# Mutating a minibinder against the Angelvirus GoF mRNA metabolism modulator

Target, the GoF mRNA metabolism modulator from Angelvirus (possibly a single domain): MTNTIPKEIYQMREGRYYKFKSERDMESYATRHGSNRKFAKFIGTEPFEVTQIDGDGRAQTIKTSEGHIVNGMTIDAGGMVVVSCPEFQFFVECEKLEQKPVVEVNPIDPIIGLSLKDAMAIYKLMYPQSNPRNATVEKLIAAVEKYNGDLAYIEEKMEKLEKRRSAMKSVLTLA

Starting binder: GLSRAERFRALFSLRNLRAARRELRAAYGTDDNYTDNELRTSVLWFAHKHGVVGMSDAEVRRLIRAVLAVDPNGQ

A model of the two together, with the target as the first chain:
Amino acid sequence: MTNTIPKEIYQMREGRYYKFKSERDMESYATRHGSNRKFAKFIGTEPFEVTQIDGDGRAQTIKTSEGHIVNGMTIDAGGMVVVSCPEFQFFVECEKLEQKPVVEVNPIDPIIGLSLKDAMAIYKLMYPQSNPRNATVEKLIAAVEKYNGDLAYIEEKMEKLEKRRSAMKSVLTLA
Amino acid sequence: GLSRAERFRALFSLRNLRAARRELRAAYGTDDNYTDNELRTSVLWFAHKHGVVGMSDAEVRRLIRAVLAVDPNGQ
Repeated sequence: MTNTIPKEIYQMREGRYYKFKSERDMESYATRHGSNRKFAKFIGTEPFEVTQIDGDGRAQTIKTSEGHIVNGMTIDAGGMVVVSCPEFQFFVECEKLEQKPVVEVNPIDPIIGLSLKDAMAIYKLMYPQSNPRNATVEKLIAAVEKYNGDLAYIEEKMEKLEKRRSAMKSVLTLA
Repeated sequence: GLSRAERFRALFSLRNLRAARRELRAAYGTDDNYTDNELRTSVLWFAHKHGVVGMSDAEVRRLIRAVLAVDPNGQ
């Protein structure tokens, strides 16, 4: 059985991975404060990536193994860090483990990855007499849905026309 | 996965608030003189993209205040 000695942590670093030393350490951490209990519930015993630190090397923002972003607001600690200096004792730096895939967002969700500016441009295209600055979020979503539906219909028609065009050109080539 | 309440709270990270502030400015201009509709639409759009729908008026106002409080140039 290999014997691994945990490194002592003096500060956390962005882009580095950490985990609780053990379940016992996680439970000890969790009993210290309500925000600590919430943080422990989010990460469990799996590695997390520190994505932001403050000037003292305390972890402000982390990303879970499932890809979720956690900060002080997430755990009801307000603007406080998620891991403070006295709390480093419960963690060990680890290598990146094979991370679980981020829960996939349905790729057909009409607004995932679409900027508000682009949604407003779509709205202007679909309703050229309206001012997109006055559109509600419901109207913007509806415009994006209509745009996607119209585009899908147009693509279907273009495919049919291209098949027809190809067939017509083939008659002369074969002859 | 995260609950709806957890996803709502996650919107308030400094990184997310700065991103929302930048998106507000990209959509409606950099003069920071926005109408109530522009502010409401901006935060609802941002929240929706993060899987948060059906925000109450109180939740909307809280998110607006938080977005406006951050420096869009985030140093």

All structures and binding outcomes here are computer predictions, not measurements.

## Round 1

R9V/Y28E on the binder: predicted binding falls below the starting design, which remains the running best. Binder Y28, in helix 2, lies against target L116, M120 and R133. Glutamate makes a salt bridge with R133 but loses L116, and the pose shifts, so the charge pair may be a poor trade for nonpolar contact. Binder position 9 has no stable contact either way.

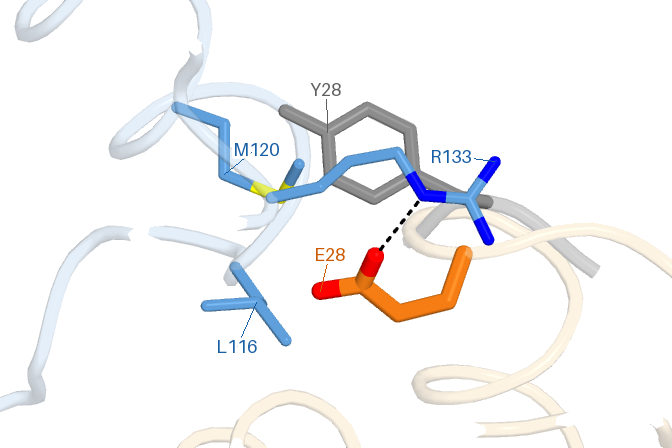
Y28E near target L116, M120 and R133, with the old side chain gray, the new one orange and target residues blue. Each close-up shows one of several predicted models, with close polar atoms joined by dashes; the text goes by what most predictions agree on, which may be fewer bonds.

## Round 2

Carrying N37H/H50Y, the binder is predicted to bind far better, and it becomes the running best. Both mutations are in helix 3. H37 keeps the asparagine's hydrogen bond to the target R133 backbone, adds one to the A135 backbone and rests against N134 and T136. Y50 covers target I108, D109 and P110, where histidine made no lasting contact. The pose shifts, bringing helix 1 onto target I108. An aromatic ring suits a proline-containing loop, but either mutation could account for the gain.

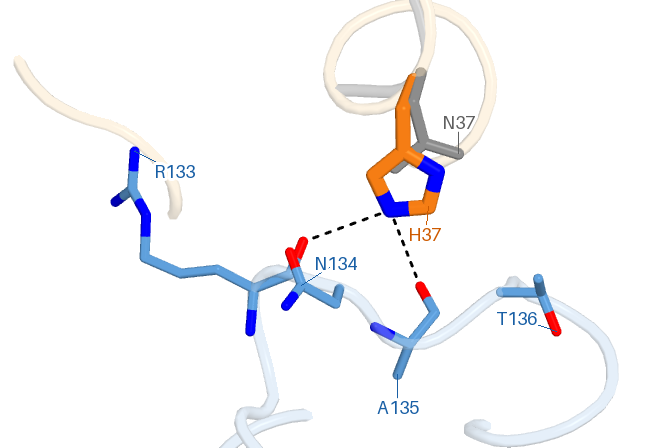
N37H beside target R133, N134, A135 and T136, with the old binder overlaid on the new pose.

## Round 3

Following E23K/A27L, predicted binding is sharply reduced, and no reliable pose emerges. In helix 2 of the running best, E23 touches target S115 and hydrogen-bonds to the L116 backbone, while A27 sits against L116. Lysine cannot accept that hydrogen bond, and leucine may be too bulky for the alanine's space.

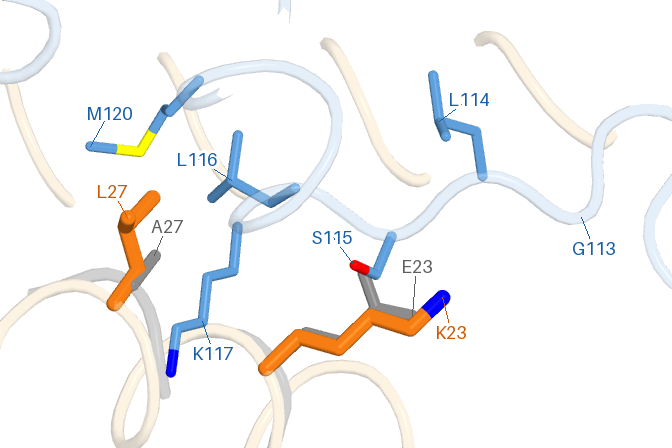
E23K/A27L overlaid on the earlier pose, near target S115, L116, K117 and M120.

## Round 4

The binder bearing Y50N/R62A is predicted to underperform the running best by a wide margin. Asparagine loses the tyrosine's hold on target I108 through P110, and helix 1 leaves I108 as the pose moves. Binder position 62 has no persistent contact before or after, making the missing ring the likelier cause.

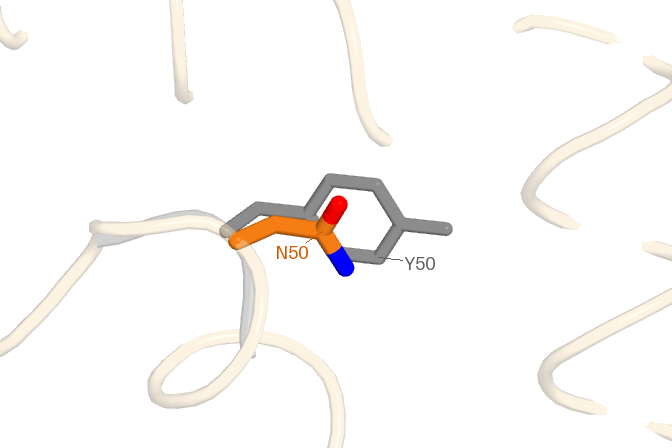
Y50N, with the old binder overlaid on the new pose and no target residue close enough to draw.

## Round 5

Y28W/I64W on the binder: predicted binding is about level, so the running best stays. W28 meets target L116, M120 and R133 just as tyrosine does, suggesting that a larger ring fits but adds little. In helix 4, W64 only grazes target K41, where isoleucine made no stable contact.

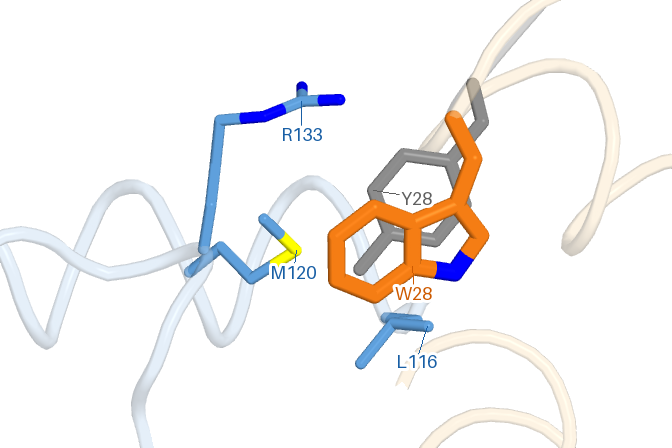
Y28W beside target L116, M120 and R133.

## Round 6

Carrying Y28Q/T41M, the binder is expected to bind much like the running best, which is retained. Q28 gives up the ring's packing, leaving a backbone hydrogen bond to target R133. In helix 3, T41 only brushed the target, whereas M41 reaches M120, R133, A135 and L140. The long, flexible methionine may replace some of the nonpolar contact lost at position 28.

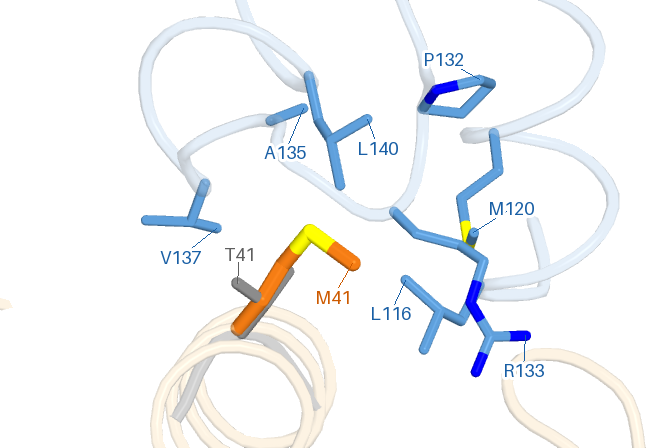
T41M near target M120, R133, A135 and L140, with the old binder overlaid on the new pose.

## Round 7

Following E23D/R61K, predicted binding is greatly reduced. Binder D23 still touches target S115 but loses the hydrogen bond to the L116 backbone, plausibly because aspartate is one carbon shorter. In helix 4, K61 lacks the arginine's salt bridge to the target's own E23. The pose also shifts. Preserving both charges is evidently not enough here.

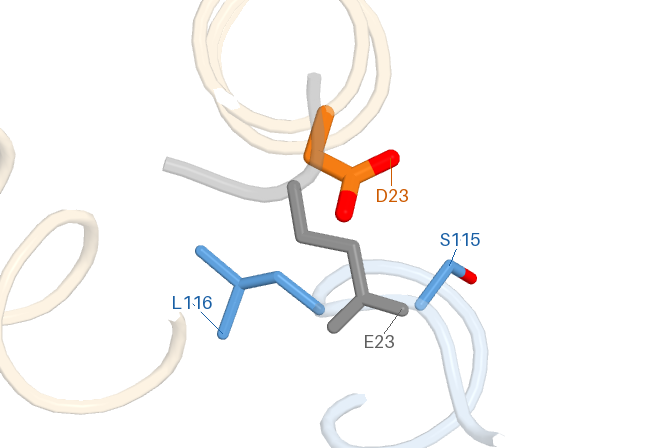
E23D beside target S115 and L116.

## Round 8

The binder bearing M55P/L68I is predicted to outperform the running best and replaces it. In helix 4, I68 nestles against target F42, which leucine only skimmed. Binder position 55 lies in a loop and has no stable target contact before or after, though proline might stiffen that loop. Binder R15 also gains a hydrogen bond to the target I108 backbone. The two mutations' contributions cannot be separated.

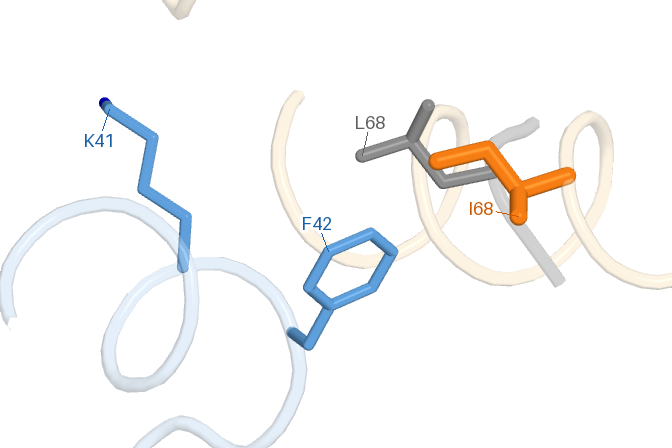
L68I near target K41 and F42.

## Round 9

H37F/R61I on the binder: predicted binding drops far below the running best, with no dependable pose. Phenylalanine keeps a ring at position 37 but lacks the nitrogens with which histidine can hydrogen-bond to the backbone of target R133 and A135. Binder R61 has no steady contact in the running best, so the loss of those bonds is the more likely explanation.

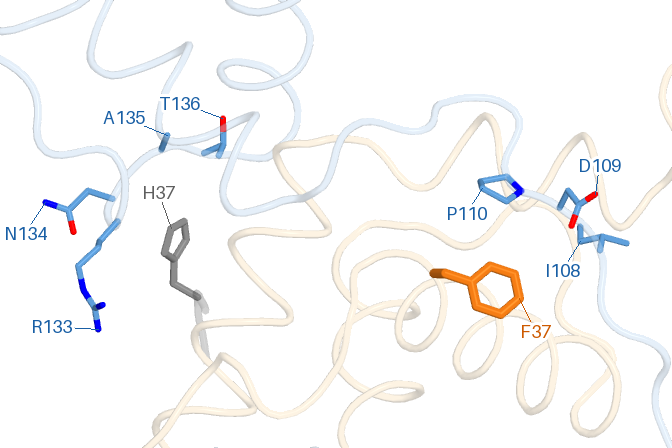
H37F overlaid on the earlier pose, near target R133, N134, A135 and T136.

## Round 10

Carrying S42M/W45Y, the binder is predicted to bind worse than the running best. W45, in helix 3, occupies a largely hydrophobic site formed by target L114, S115, L116, A119, V137, L140 and I141. Tyrosine keeps the hydrogen bond to the L114 backbone but loses packing with L114, V137, L140 and I141. Binder M42 packs against target L116, which serine hardly reached, yet this apparently cannot make up for the smaller ring.

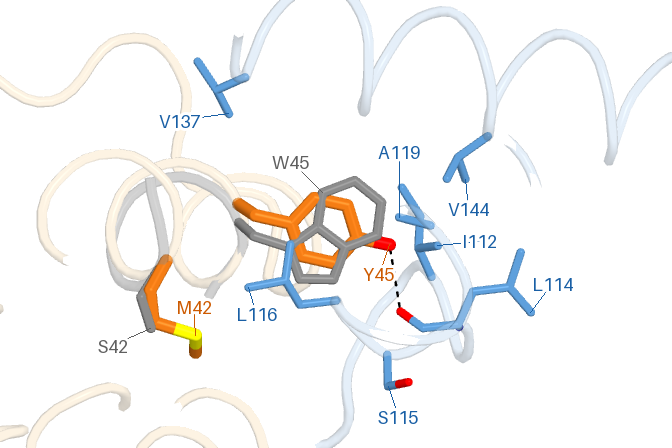
S42M/W45Y near target L114, S115, L116, A119 and V137.

## Round 11

Following R9M/R65H, predicted binding is severely reduced, and the model settles on no clear pose. R65, in helix 4, forms salt bridges with target E46 and E66, packs against F42 and hydrogen-bonds to its backbone. Histidine is shorter and mostly uncharged, so it probably cannot sustain this network. Binder R9 only brushes target V105 and seems to have less to lose.

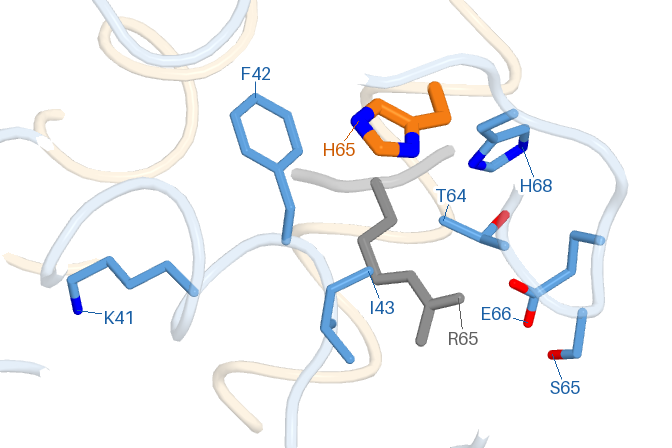
R65H overlaid on the earlier pose, near target K41, F42 and E66.

## Round 12

The binder bearing H48R/Y50H is predicted to fall far short of the running best. H48, in helix 3, rests on target I112 and I141. Arginine keeps I141, exchanges I112 for I111 and forms a salt bridge with D109. Meanwhile, H50 loses the tyrosine's contacts with target I108 through P110, the pose shifts, and binder A10 and S13 disengage. The resemblance to round 4 suggests that Y50 helps position the binder.

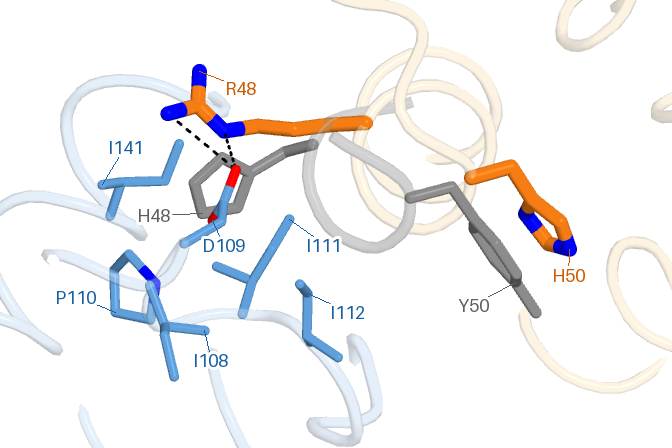
H48R/Y50H near target I108 through I112 and I141.

## Round 13

R15Y/R61H on the binder: predicted binding is far below the running best, and the pose becomes uncertain. R15, in helix 2, lies against target P107, hydrogen-bonds to the I108 backbone and pairs with D109. Tyrosine could cover the proline but has no charge to offer the aspartate. That seems a likelier cause than the mutation at binder R61, which has no lasting contact here.

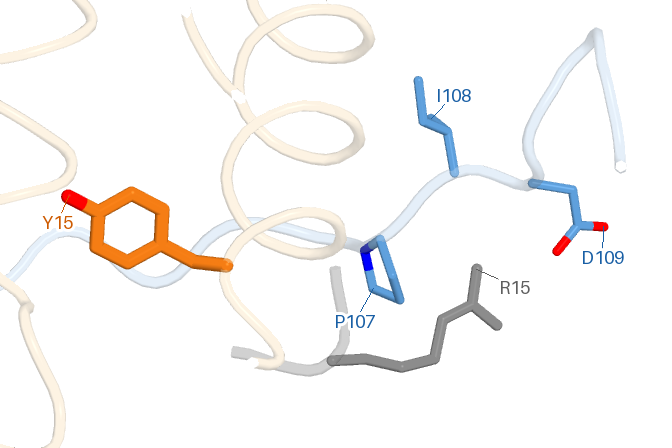
R15Y overlaid on the earlier pose, beside target P107, I108 and D109.

## Round 14

Carrying H48Q/I68V, the binder is expected to bind far worse than the running best. Q48 barely reaches target I112 and I141, which the flat histidine ring covered. V68, a carbon smaller than isoleucine, loses target F42. Packing thins at two separate sites, and either loss could matter.

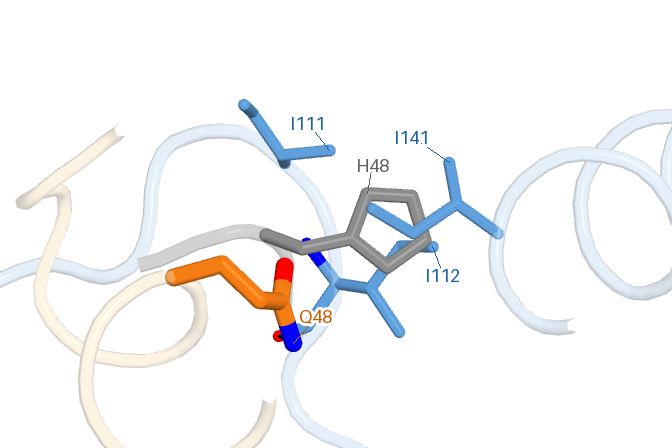
H48Q near target I111, I112 and I141.

## Round 15

Following F12W/A27N, predicted binding is much reduced. In helix 1, W12 loses the phenylalanine's faint contact with target V105. N27 still touches target L116 and adds a backbone hydrogen bond to R133. Elsewhere, binder S13 and N16 lose contacts with target V105, P107 and I108. The mutated residues' own contacts do not explain so large a drop, though these neighboring losses might.

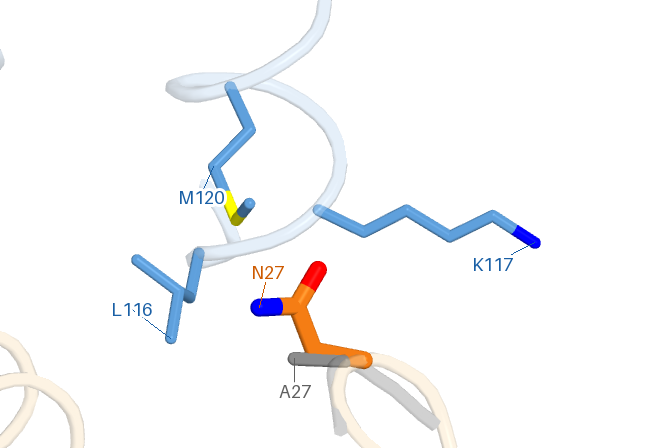
A27N near target L116, K117 and M120, with the old binder overlaid on the new pose.

## Round 16

The binder bearing R7F/N16V is predicted to underperform the running best substantially. R7, in helix 1, lies along target I108 and I111, while N16, in helix 2, touches P107 and hydrogen-bonds to the I108 backbone. Neither replacement keeps a stable contact, and binder R15 also loses its hydrogen bond to I108. Valine has no amide for backbone bonding, and phenylalanine may lack the arginine's flexible reach.

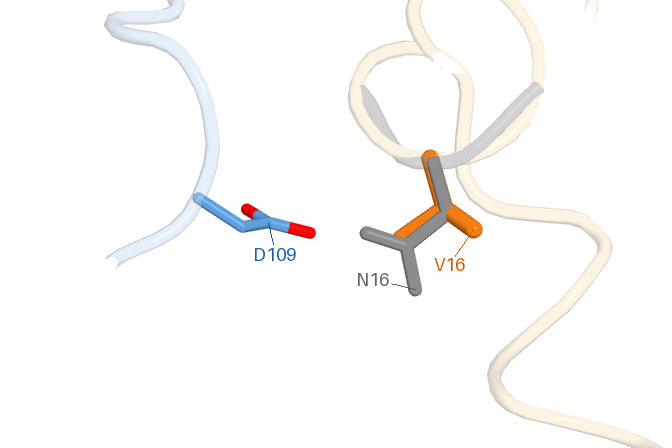
N16V near target D109, with the old binder overlaid on the new pose.

## Round 17

Y28F/I68L on the binder: predicted binding is essentially flat, and the running best stands. F28 keeps the contacts with target L116, M120 and R133, so the tyrosine hydroxyl appears dispensable. Leucine at position 68 now packs against target F42 as isoleucine does, a reason not to credit the gain in round 8 to isoleucine alone.

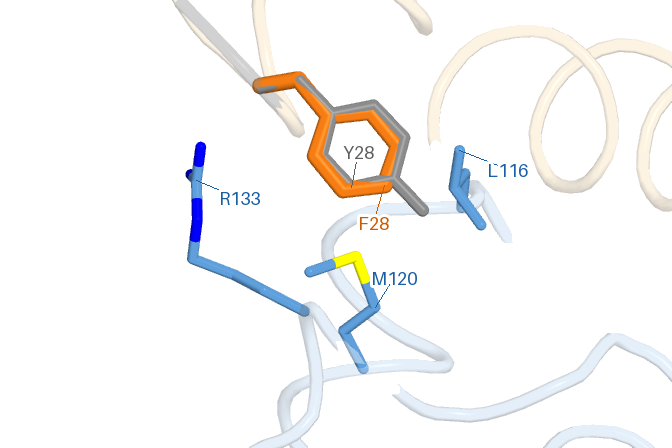
Y28F beside target L116, M120 and R133, with the old binder overlaid on the new pose.

## What the predictions favor

The best design overall comes from round 8 and carries N37H/H50Y/M55P/L68I. It has a confidently modelled interface and is predicted to bind far better than the starting binder.

Final binder: GLSRAERFRALFSLRNLRAARRELRAAYGTDDNYTDHELRTSVLWFAHKYGVVGPSDAEVRRLIRAVIAVDPNGQ

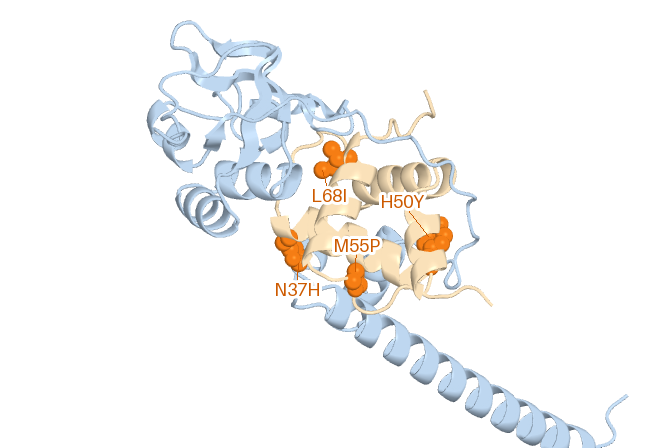
The final complex, with the target pale blue, the binder pale orange and side chains that differ from the start as orange spheres.

Because the mutations come in pairs, preferences at single positions are inferences.

Around target L116, V137 and I141, the predictions favor broad rings: tryptophan at binder position 45 and histidine at 48. Position 28 accepts tyrosine, phenylalanine or tryptophan, and glutamine is tolerated alongside M41. Alanine remains the safest choice at 27.

Along the target loop from P107 to P110, they favor binder Y50 for packing, supported by R7, with R15 and N16 hydrogen-bonding to the backbone and R15 pairing with target D109. Exposed backbone elsewhere also calls for polar partners with enough reach: binder E23 for target L116, and binder H37 for target R133 and A135.

At target F42, E46 and E66, they favor a long, positively charged arginine at binder position 65, with isoleucine or leucine at 68. Proline at 55 is worth keeping, although it makes no stable contact.

The predictions weigh against shrinking the side chains that pack, shortening or removing the groups that bond to the target's backbone, and counting on a new salt bridge to replace lost nonpolar contact.